Student: The target is an archaeal DUF192 domain-containing protein: MIQNKTKNKILTDESKLLSNPWEQSKGLMFSKKKGDYGLIFDFGKERQVSLHMFFVFYSIDVLFLDSNKKVVDMKQGFKPFTTYTAKKRVKYVLELPNKVISLTNTSLGDLISIK

The starting binder is a nanobody, numbered sequentially along its chain: QVKLQESGGGLVQPGGSLRLSCASSVPLSSITAMGWYRQAPGKQRELVAGIDSSGKTMYADSVKGRFTISRDDAKNTVFLQMNSLTTEDTAVYYCNAITFENGKWRNYWGQGTQVTVSS

Modelled complex:
Amino acid sequence: MIQNKTKNKILTDESKLLSNPWEQSKGLMFSKKKGDYGLIFDFGKERQVSLHMFFVFYSIDVLFLDSNKKVVDMKQGFKPFTTYTAKKRVKYVLELPNKVISLTNTSLGDLISIK
Amino acid sequence: QVKLQESGGGLVQPGGSLRLSCASSVPLSSITAMGWYRQAPGKQRELVAGIDSSGKTMYADSVKGRFTISRDDAKNTVFLQMNSLTTEDTAVYYCNAITFENGKWRNYWGQGTQVTVSS
């Protein structure tokens, strides 16, 4: 479960942790997922992160978290065949269903719980 | 630097077949995934089919069972076999490749090849 503690809102009920480089390189690529689960990328330390949406059929929302799980960057409506580079160095990336950020009023500075 | 060269487009009657080719200037083993997108007049570019470095494939629902993507590593080429074509398949078809280089994703497109299905 991924929760916005600051807003007291559930972002997703189901989640999958991707902590090794192989899982992280695959991400959503070649997936037709329509479920309400999130992907959690844990890079082990804060670093520059670049994402892509090639070979993905649907848009997503993305949260970028520092080592304290604070939201330091966001990408709403991340569309197929585009790329995005986080504006800050981050330890976690959350790939969430489309519109979750707007529906939960998630904002920069919010604290996220990953359980 | 990856350069992609498409070929095999053309005019075909409904029910016909075409095979598209996309030659890569680099070994396919250095490419994370390749595939085909298409863009019909007045529509947004859409994913058609993809194949990754392990040989795993994917297809848009609209082309499943009719289109087959394949790769030939010795020729540095990805193919799209298109069978049972309909007028809805008329579009410019673009080859696409993605690589992960120096910590960043890179994206390469071919020039496109026209496929026209009409009687």
């Amino acid at each position: 479960m991924i929760q916005n503690k600051t807003k007291n809102k559930i972002l997703t009920d189901e989640s999958k942790l991707l902590s090794n480089p192989w899982e992280q390189s695959k991400g959503l690529m070649f997936s037709k997922k329509k479920g309400d689960y999130g992907l959690i990328f844990d890079f082990g330390k804060e670093r520059q992160v670049s994402l892509h949406m090639f070979f993905v059929f649907y848009s997503i929302d993305v949260l970028f978290l520092d080592s304290n799980k604070k939201v330091v960057d966001m990408k709403q409506g991340f569309k197929p065949f585009t790329t995005y580079t986080a504006k800050k160095r981050v330890k976690y990336v959350l790939e969430l269903p489309n519109k979750v950020i707007s529906l939960t009023n998630t904002s920069l500075g919010d604290l996220i719980s990953i359980k | 630097q990856v350069k992609l060269q498409e070929s095999g487009g053309g005019l075909v009657q409904p029910g016909g077949s075409l095979r598209l080719s996309c030659a890569s200037s680099v070994p396919l083993s250095s490419i994370t995934a390749m595939g085909w997108y298409r863009q019909a007049p007045g529509k947004q570019r859409e994913l058609v089919a993809g194949i990754d470095s392990s040989g795993k494939t994917m297809y848009a629902d609209s082309v499943k069972g009719r289109f087959t993507i394949s790769r030939d590593d010795a020729k540095n080429t990805v193919f799209l076999q298109m069978n049972s074509l309909t007028t809805e398949d008329t579009a410019v078809y673009y080859c696409n490749a993605i690589t992960f280089e120096n910590g960043k994703w890179r994206n390469y497109w071919g020039q496109g090849t026209q496929v026209t299905v009409s009687s």

Where do they meet?

Tutor: The target presents a largely aromatic site: Met29, Phe30, Phe54, Phe55 and Phe57 in loops, His52 and Phe81 in strands, and helical Trp22, Ser25 and Lys26. The nanobody covers much of it with its three CDR loops and its framework. All structures and binding effects here are computed, not measured, and may be mistaken.

Student: How does Ser53Arg + Met58Leu + Asn96Met + Phe100Leu do in the binder?

Tutor: This candidate is predicted to bind better and becomes the baseline for further replacements. In CDR2, Arg53 reaches target Trp22, where serine had no lasting contact, and Leu58 keeps methionine's partners, target Phe30, Phe55 and Phe57. In CDR3, Met96 adds target Phe55 to Phe54, while Leu100 grazes target Ser25. Fuller coverage of the aromatic rings may help, but no single replacement can be credited.

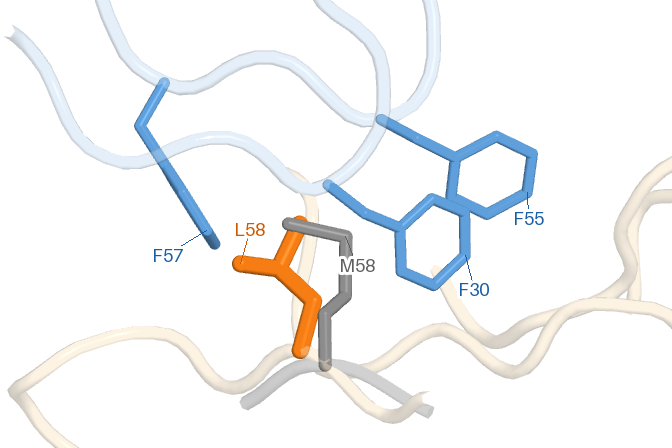
Binder Met58Leu beside target Phe30, Phe55 and Phe57, with the old side chain gray, the new one orange and target residues blue. Only one of the repeated predictions is pictured each time, with dashes for its possible hydrogen bonds; the text follows the consensus of the predictions, so the two can differ.

Student: What about Gly35Ala + Arg53Phe + Leu58Pro + Met96Leu?

Tutor: Predicted affinity is far lower, and no reliable binding arrangement emerges. In the baseline, binder Gly35 skims target Phe55, and the other three rest on target aromatic rings. Proline might distort the backbone at 58, though its effect is not isolated.

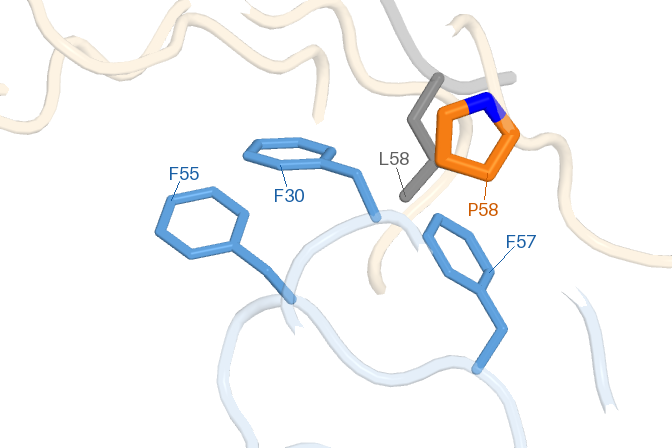
Binder Leu58Pro with target Phe30, Phe55 and Phe57.

Student: And Ala33Leu alone?

Tutor: It is predicted to destabilize the complex greatly. This CDR1 alanine sits against target Phe30 and Phe55, and with leucine the binder cannot be placed with confidence. Both are hydrophobic, so the likely problem is lack of room.

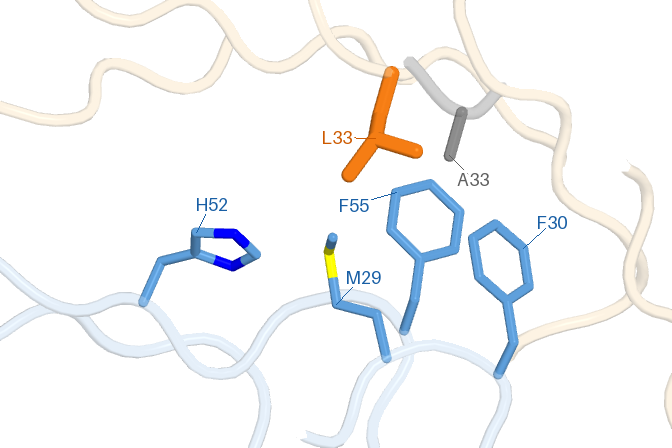
Binder Ala33Leu among target Met29, Phe30, His52 and Phe55.

Student: What does Trp105Phe do?

Tutor: It gives a predicted gain and is carried forward. In CDR3, tryptophan lay against target Ser25 and His52; phenylalanine keeps His52 and meets target Ser50 and Leu51. Binder Leu100 also settles against target Pro21 and Ser25, and binder Tyr37 against target Phe55. The smaller ring may let the loop seat differently.

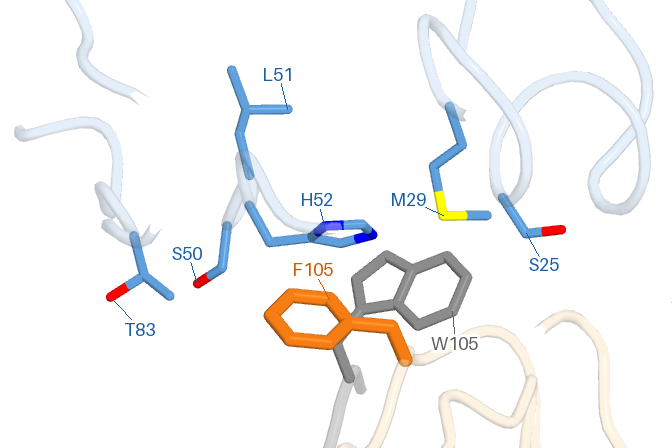
Binder Trp105Phe near target Ser25, Ser50, Leu51 and His52.

Student: How does Gly50Leu fare?

Tutor: The calculation strongly disfavors it and finds no convincing complex. Gly50 in CDR2 only brushes target Phe30 and Phe55. That can look like a gap to fill, but having no side chain probably leaves space that those rings need.

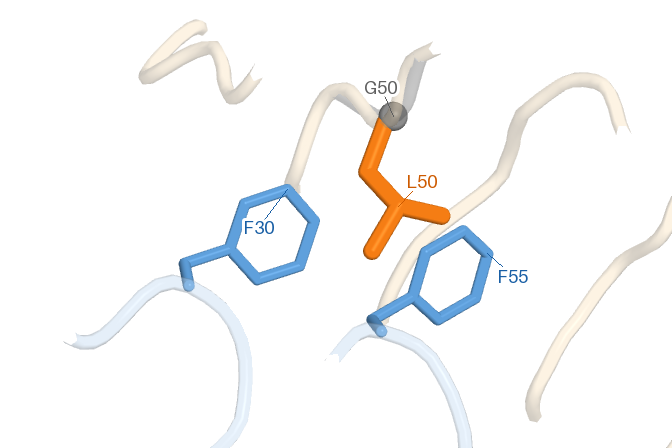
Binder Gly50Leu laid onto the baseline pose, with target Phe30 and Phe55.

Student: What happens with Ala33Met + Met34Tyr + Asp52Met + Leu58Met?

Tutor: There is a large predicted loss, leaving the new contacts uncertain. Binder Ala33, Asp52 and Leu58 all touched target Phe30, while binder Met34 hardly met the target. Enlarging position 33 is a plausible cause, given the result with leucine, but the others may contribute.

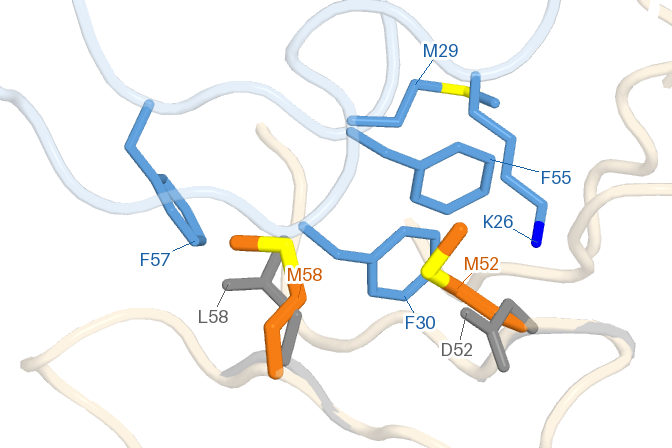
Binder Leu58Met and Asp52Met overlaid on the baseline pose, with target Lys26, Phe30, Phe55 and Phe57.

Student: And Gly50Ile + Leu58Val + Leu100Ala + Gly103Arg?

Tutor: This candidate is predicted to bind far worse, with no dependable placement. It shortens two binder leucines that contacted the target and enlarges binder Gly103 near target Arg47. It also puts bulk at 50 again, which may suffice to crowd target Phe30 and Phe55.

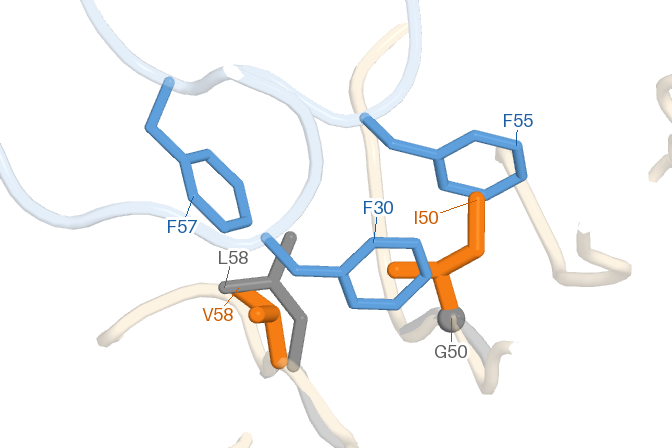
Binder Leu58Val and Gly50Ile overlaid on the baseline pose, with target Phe30, Phe55 and Phe57.

Student: What comes of Asn107His?

Tutor: Predicted affinity is essentially unchanged, so asparagine stays. Histidine at this CDR3 position leans on target Phe54, which asparagine only grazed, but binder Leu100 loses target Pro21. An added contact need not bring a net benefit.

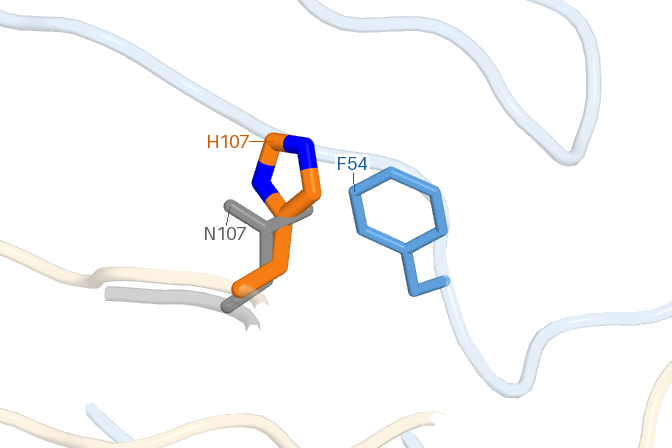
Binder Asn107His beside target Phe54.

Student: How about Gly35Val + Ile51Phe + Leu58Arg + Tyr59Glu?

Tutor: It is heavily disfavored by the calculation, which yields no trustworthy interface. Of these binder residues, only Leu58 was firmly engaged. Arginine there would bring charge among three target phenylalanines, and Val35 might crowd target Phe55, but the effects cannot be separated.

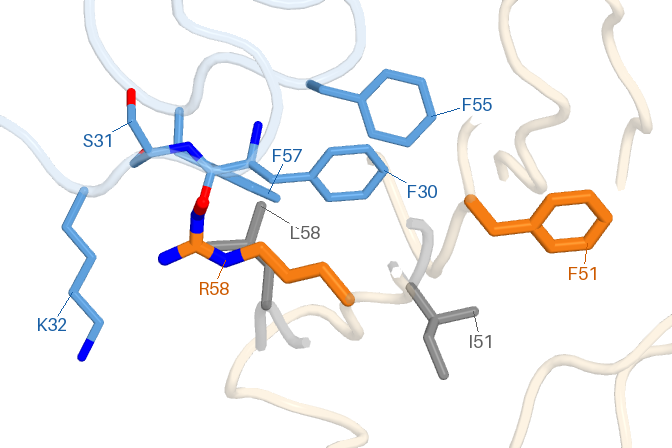
Binder Leu58Arg and Ile51Phe near target Phe30, Lys32, Phe55 and Phe57.

Student: What is the outcome for Asp52Tyr + Leu58Lys + Met96Asn + Phe105Tyr?

Tutor: Predicted affinity is much lower, and the binding geometry is unresolved. All four original side chains touched the target. Lys58 and Asn96 put polar groups where hydrophobic ones met target Phe55, which may be costly, although the starting design accommodated Asn96.

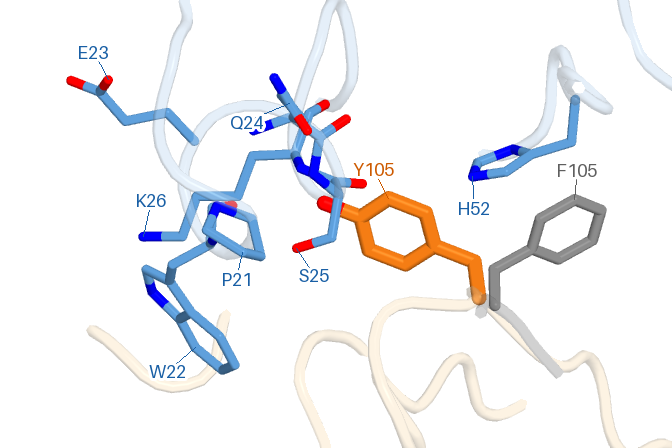
Binder Phe105Tyr laid onto the baseline pose, with target Pro21 through Lys26 and His52.

Student: And Leu58Phe + Leu100Lys + Gly103Arg + Phe105Ile?

Tutor: Together they are predicted to destabilize the complex severely. They alter the binder's contact with the phenylalanine cluster and its CDR3 contacts around target Pro21 and His52. Without a credible structure, the cause remains open.

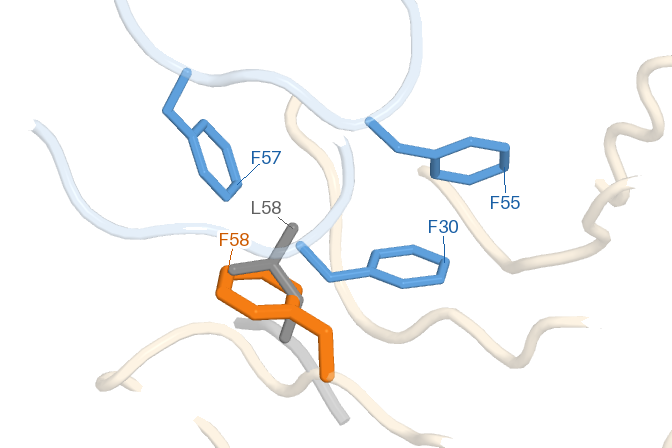
Binder Leu58Phe with target Phe30, Phe55 and Phe57.

Student: What does Met34Trp do?

Tutor: It is predicted to bind worse and is dropped. Either side chain at this CDR1 position scarcely reaches target Phe55. Binder Phe105 loses target Leu51, hinting at an indirect shift, but the local contacts do not explain the result.

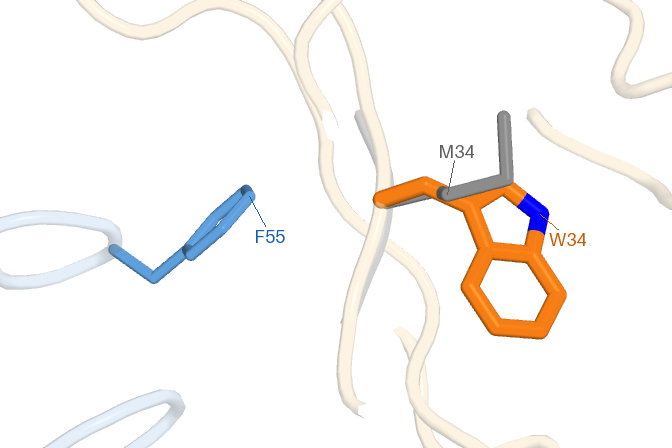
Binder Met34Trp near target Phe55.

Student: How does Phe105Glu fare?

Tutor: It is predicted to stabilize the complex and joins the baseline. The ring's packing against target Ser50, Leu51 and His52 gives way to hydrogen bonds with target Ser25 and His52. Binder Thr32 also bonds to that serine, and binder Ile98 regains target Met29, though binder Leu100 leaves the serine. A carboxylate can accept hydrogen bonds from both hydroxyl and imidazole groups, which probably suits this polar edge.

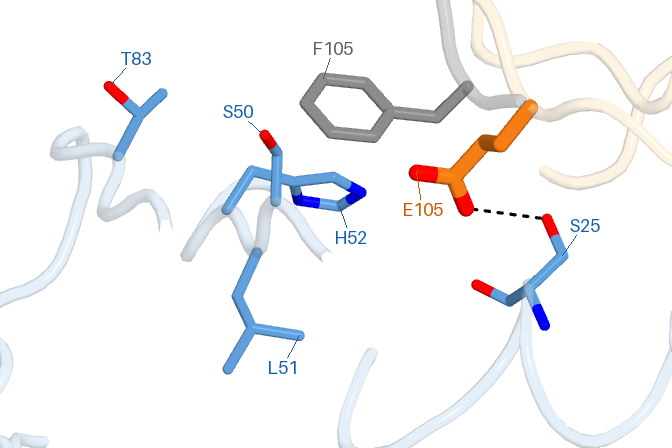
Binder Phe105Glu with target Ser25, Ser50, Leu51 and His52.

Student: What about Thr32Val + Ile51Val + Arg106Lys?

Tutor: Predicted affinity is higher, and all three are kept. In CDR1, Val32 gives up threonine's hydrogen bond to target Ser25 and contact with target Met29, but stays against Ser25 and Lys26 and adds target Trp22. Binder Val51 still just skims target Phe30, and position 106 still has no stable partner. Nonpolar contact with the tryptophan may help, but the replacements are only assessed together.

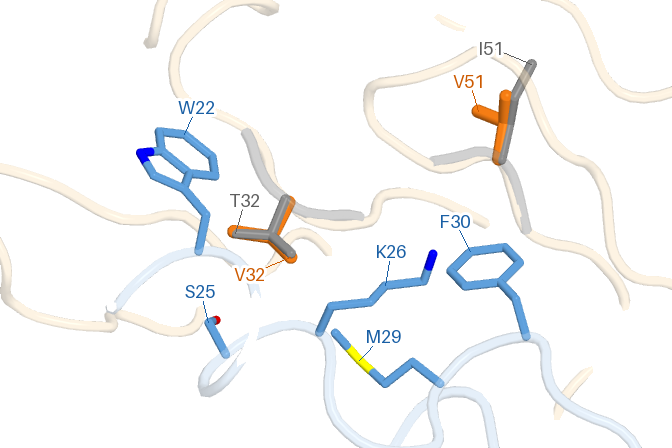
Binder Thr32Val and Ile51Val with target Trp22, Ser25, Lys26, Met29 and Phe30.

Student: And Ile31Pro?

Tutor: That is a predicted loss, so isoleucine remains. Its faint contact with target Trp22 disappears, even as binder Glu105 adds packing against target Ser25 and His52. Proline may constrain CDR1 unfavorably; the contacts alone say little.

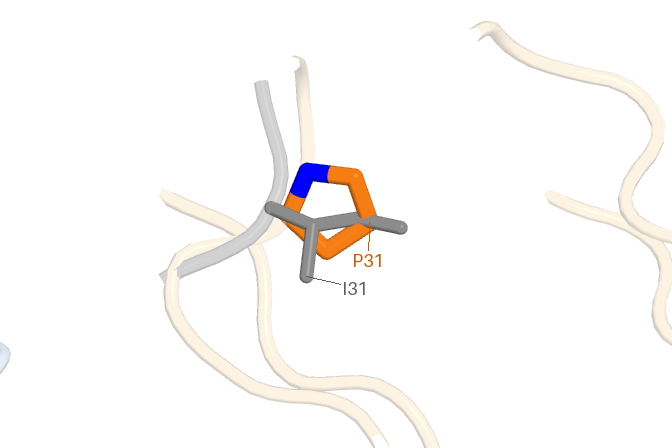
Binder Ile31Pro, with no target residue close enough to draw.

Student: What happens with Glu105His?

Tutor: It is predicted to bind far worse. Histidine rests against target Ser25 and His52 and bonds to the serine's backbone, but the hydrogen bond to His52 is gone. Glutamate's pair of bonds seems valuable, though phenylalanine managed without them, so their loss may not explain the whole drop.

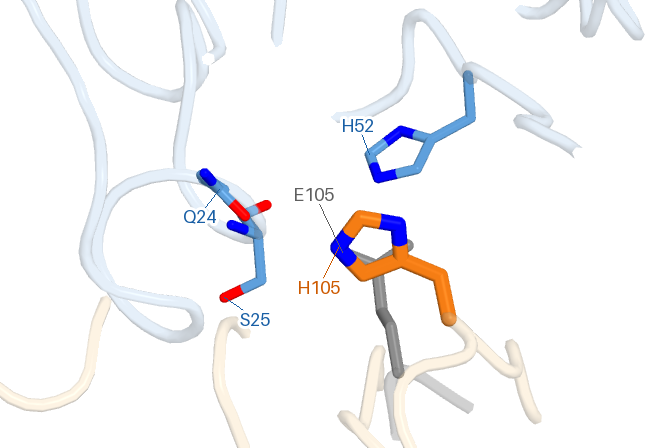
Binder Glu105His beside target Gln24, Ser25 and His52.

Student: Which design comes out best overall?

Tutor: The one carrying Thr32Val + Ile51Val + Ser53Arg + Met58Leu + Asn96Met + Phe100Leu + Trp105Glu + Arg106Lys. It is predicted to bind far better than the start, with a confidently modelled interface: QVKLQESGGGLVQPGGSLRLSCASSVPLSSIVAMGWYRQAPGKQRELVAGVDRSGKTLYADSVKGRFTISRDDAKNTVFLQMNSLTTEDTAVYYCMAITLENGKEKNYWGQGTQVTVSS

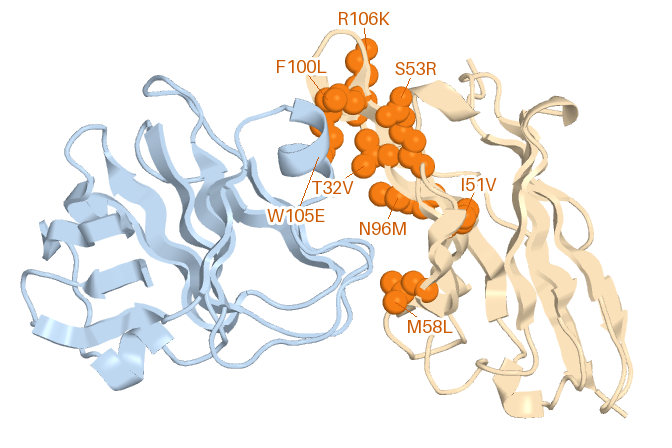
The whole final complex, with the target pale blue, the binder pale orange and side chains that differ from the start as orange spheres.

Student: So what does this target want from a binder?

Tutor: The predictions favor hydrophobic cover for its phenylalanines. Binder Ala33, Leu47, Leu58, Met96 and Ile98 surround target Phe55 and its neighbors. Framework Tyr37 hydrogen-bonds to that residue's backbone and joins binder Arg45 and Trp109 on target Phe81.

Along the helix, they favor mixed chemistry: binder Val32, Arg53 and Leu100 against target Trp22, binder Asp52 in a salt bridge with target Lys26, and binder Glu105 bonding to target Ser25 and His52.

They favor keeping binder Ala33 and Gly50 small, and avoiding proline at 31, tryptophan at 34 and histidine at 105. Charge or proline at 58 and added bulk at 35 also look risky, though that evidence comes only from combined replacements.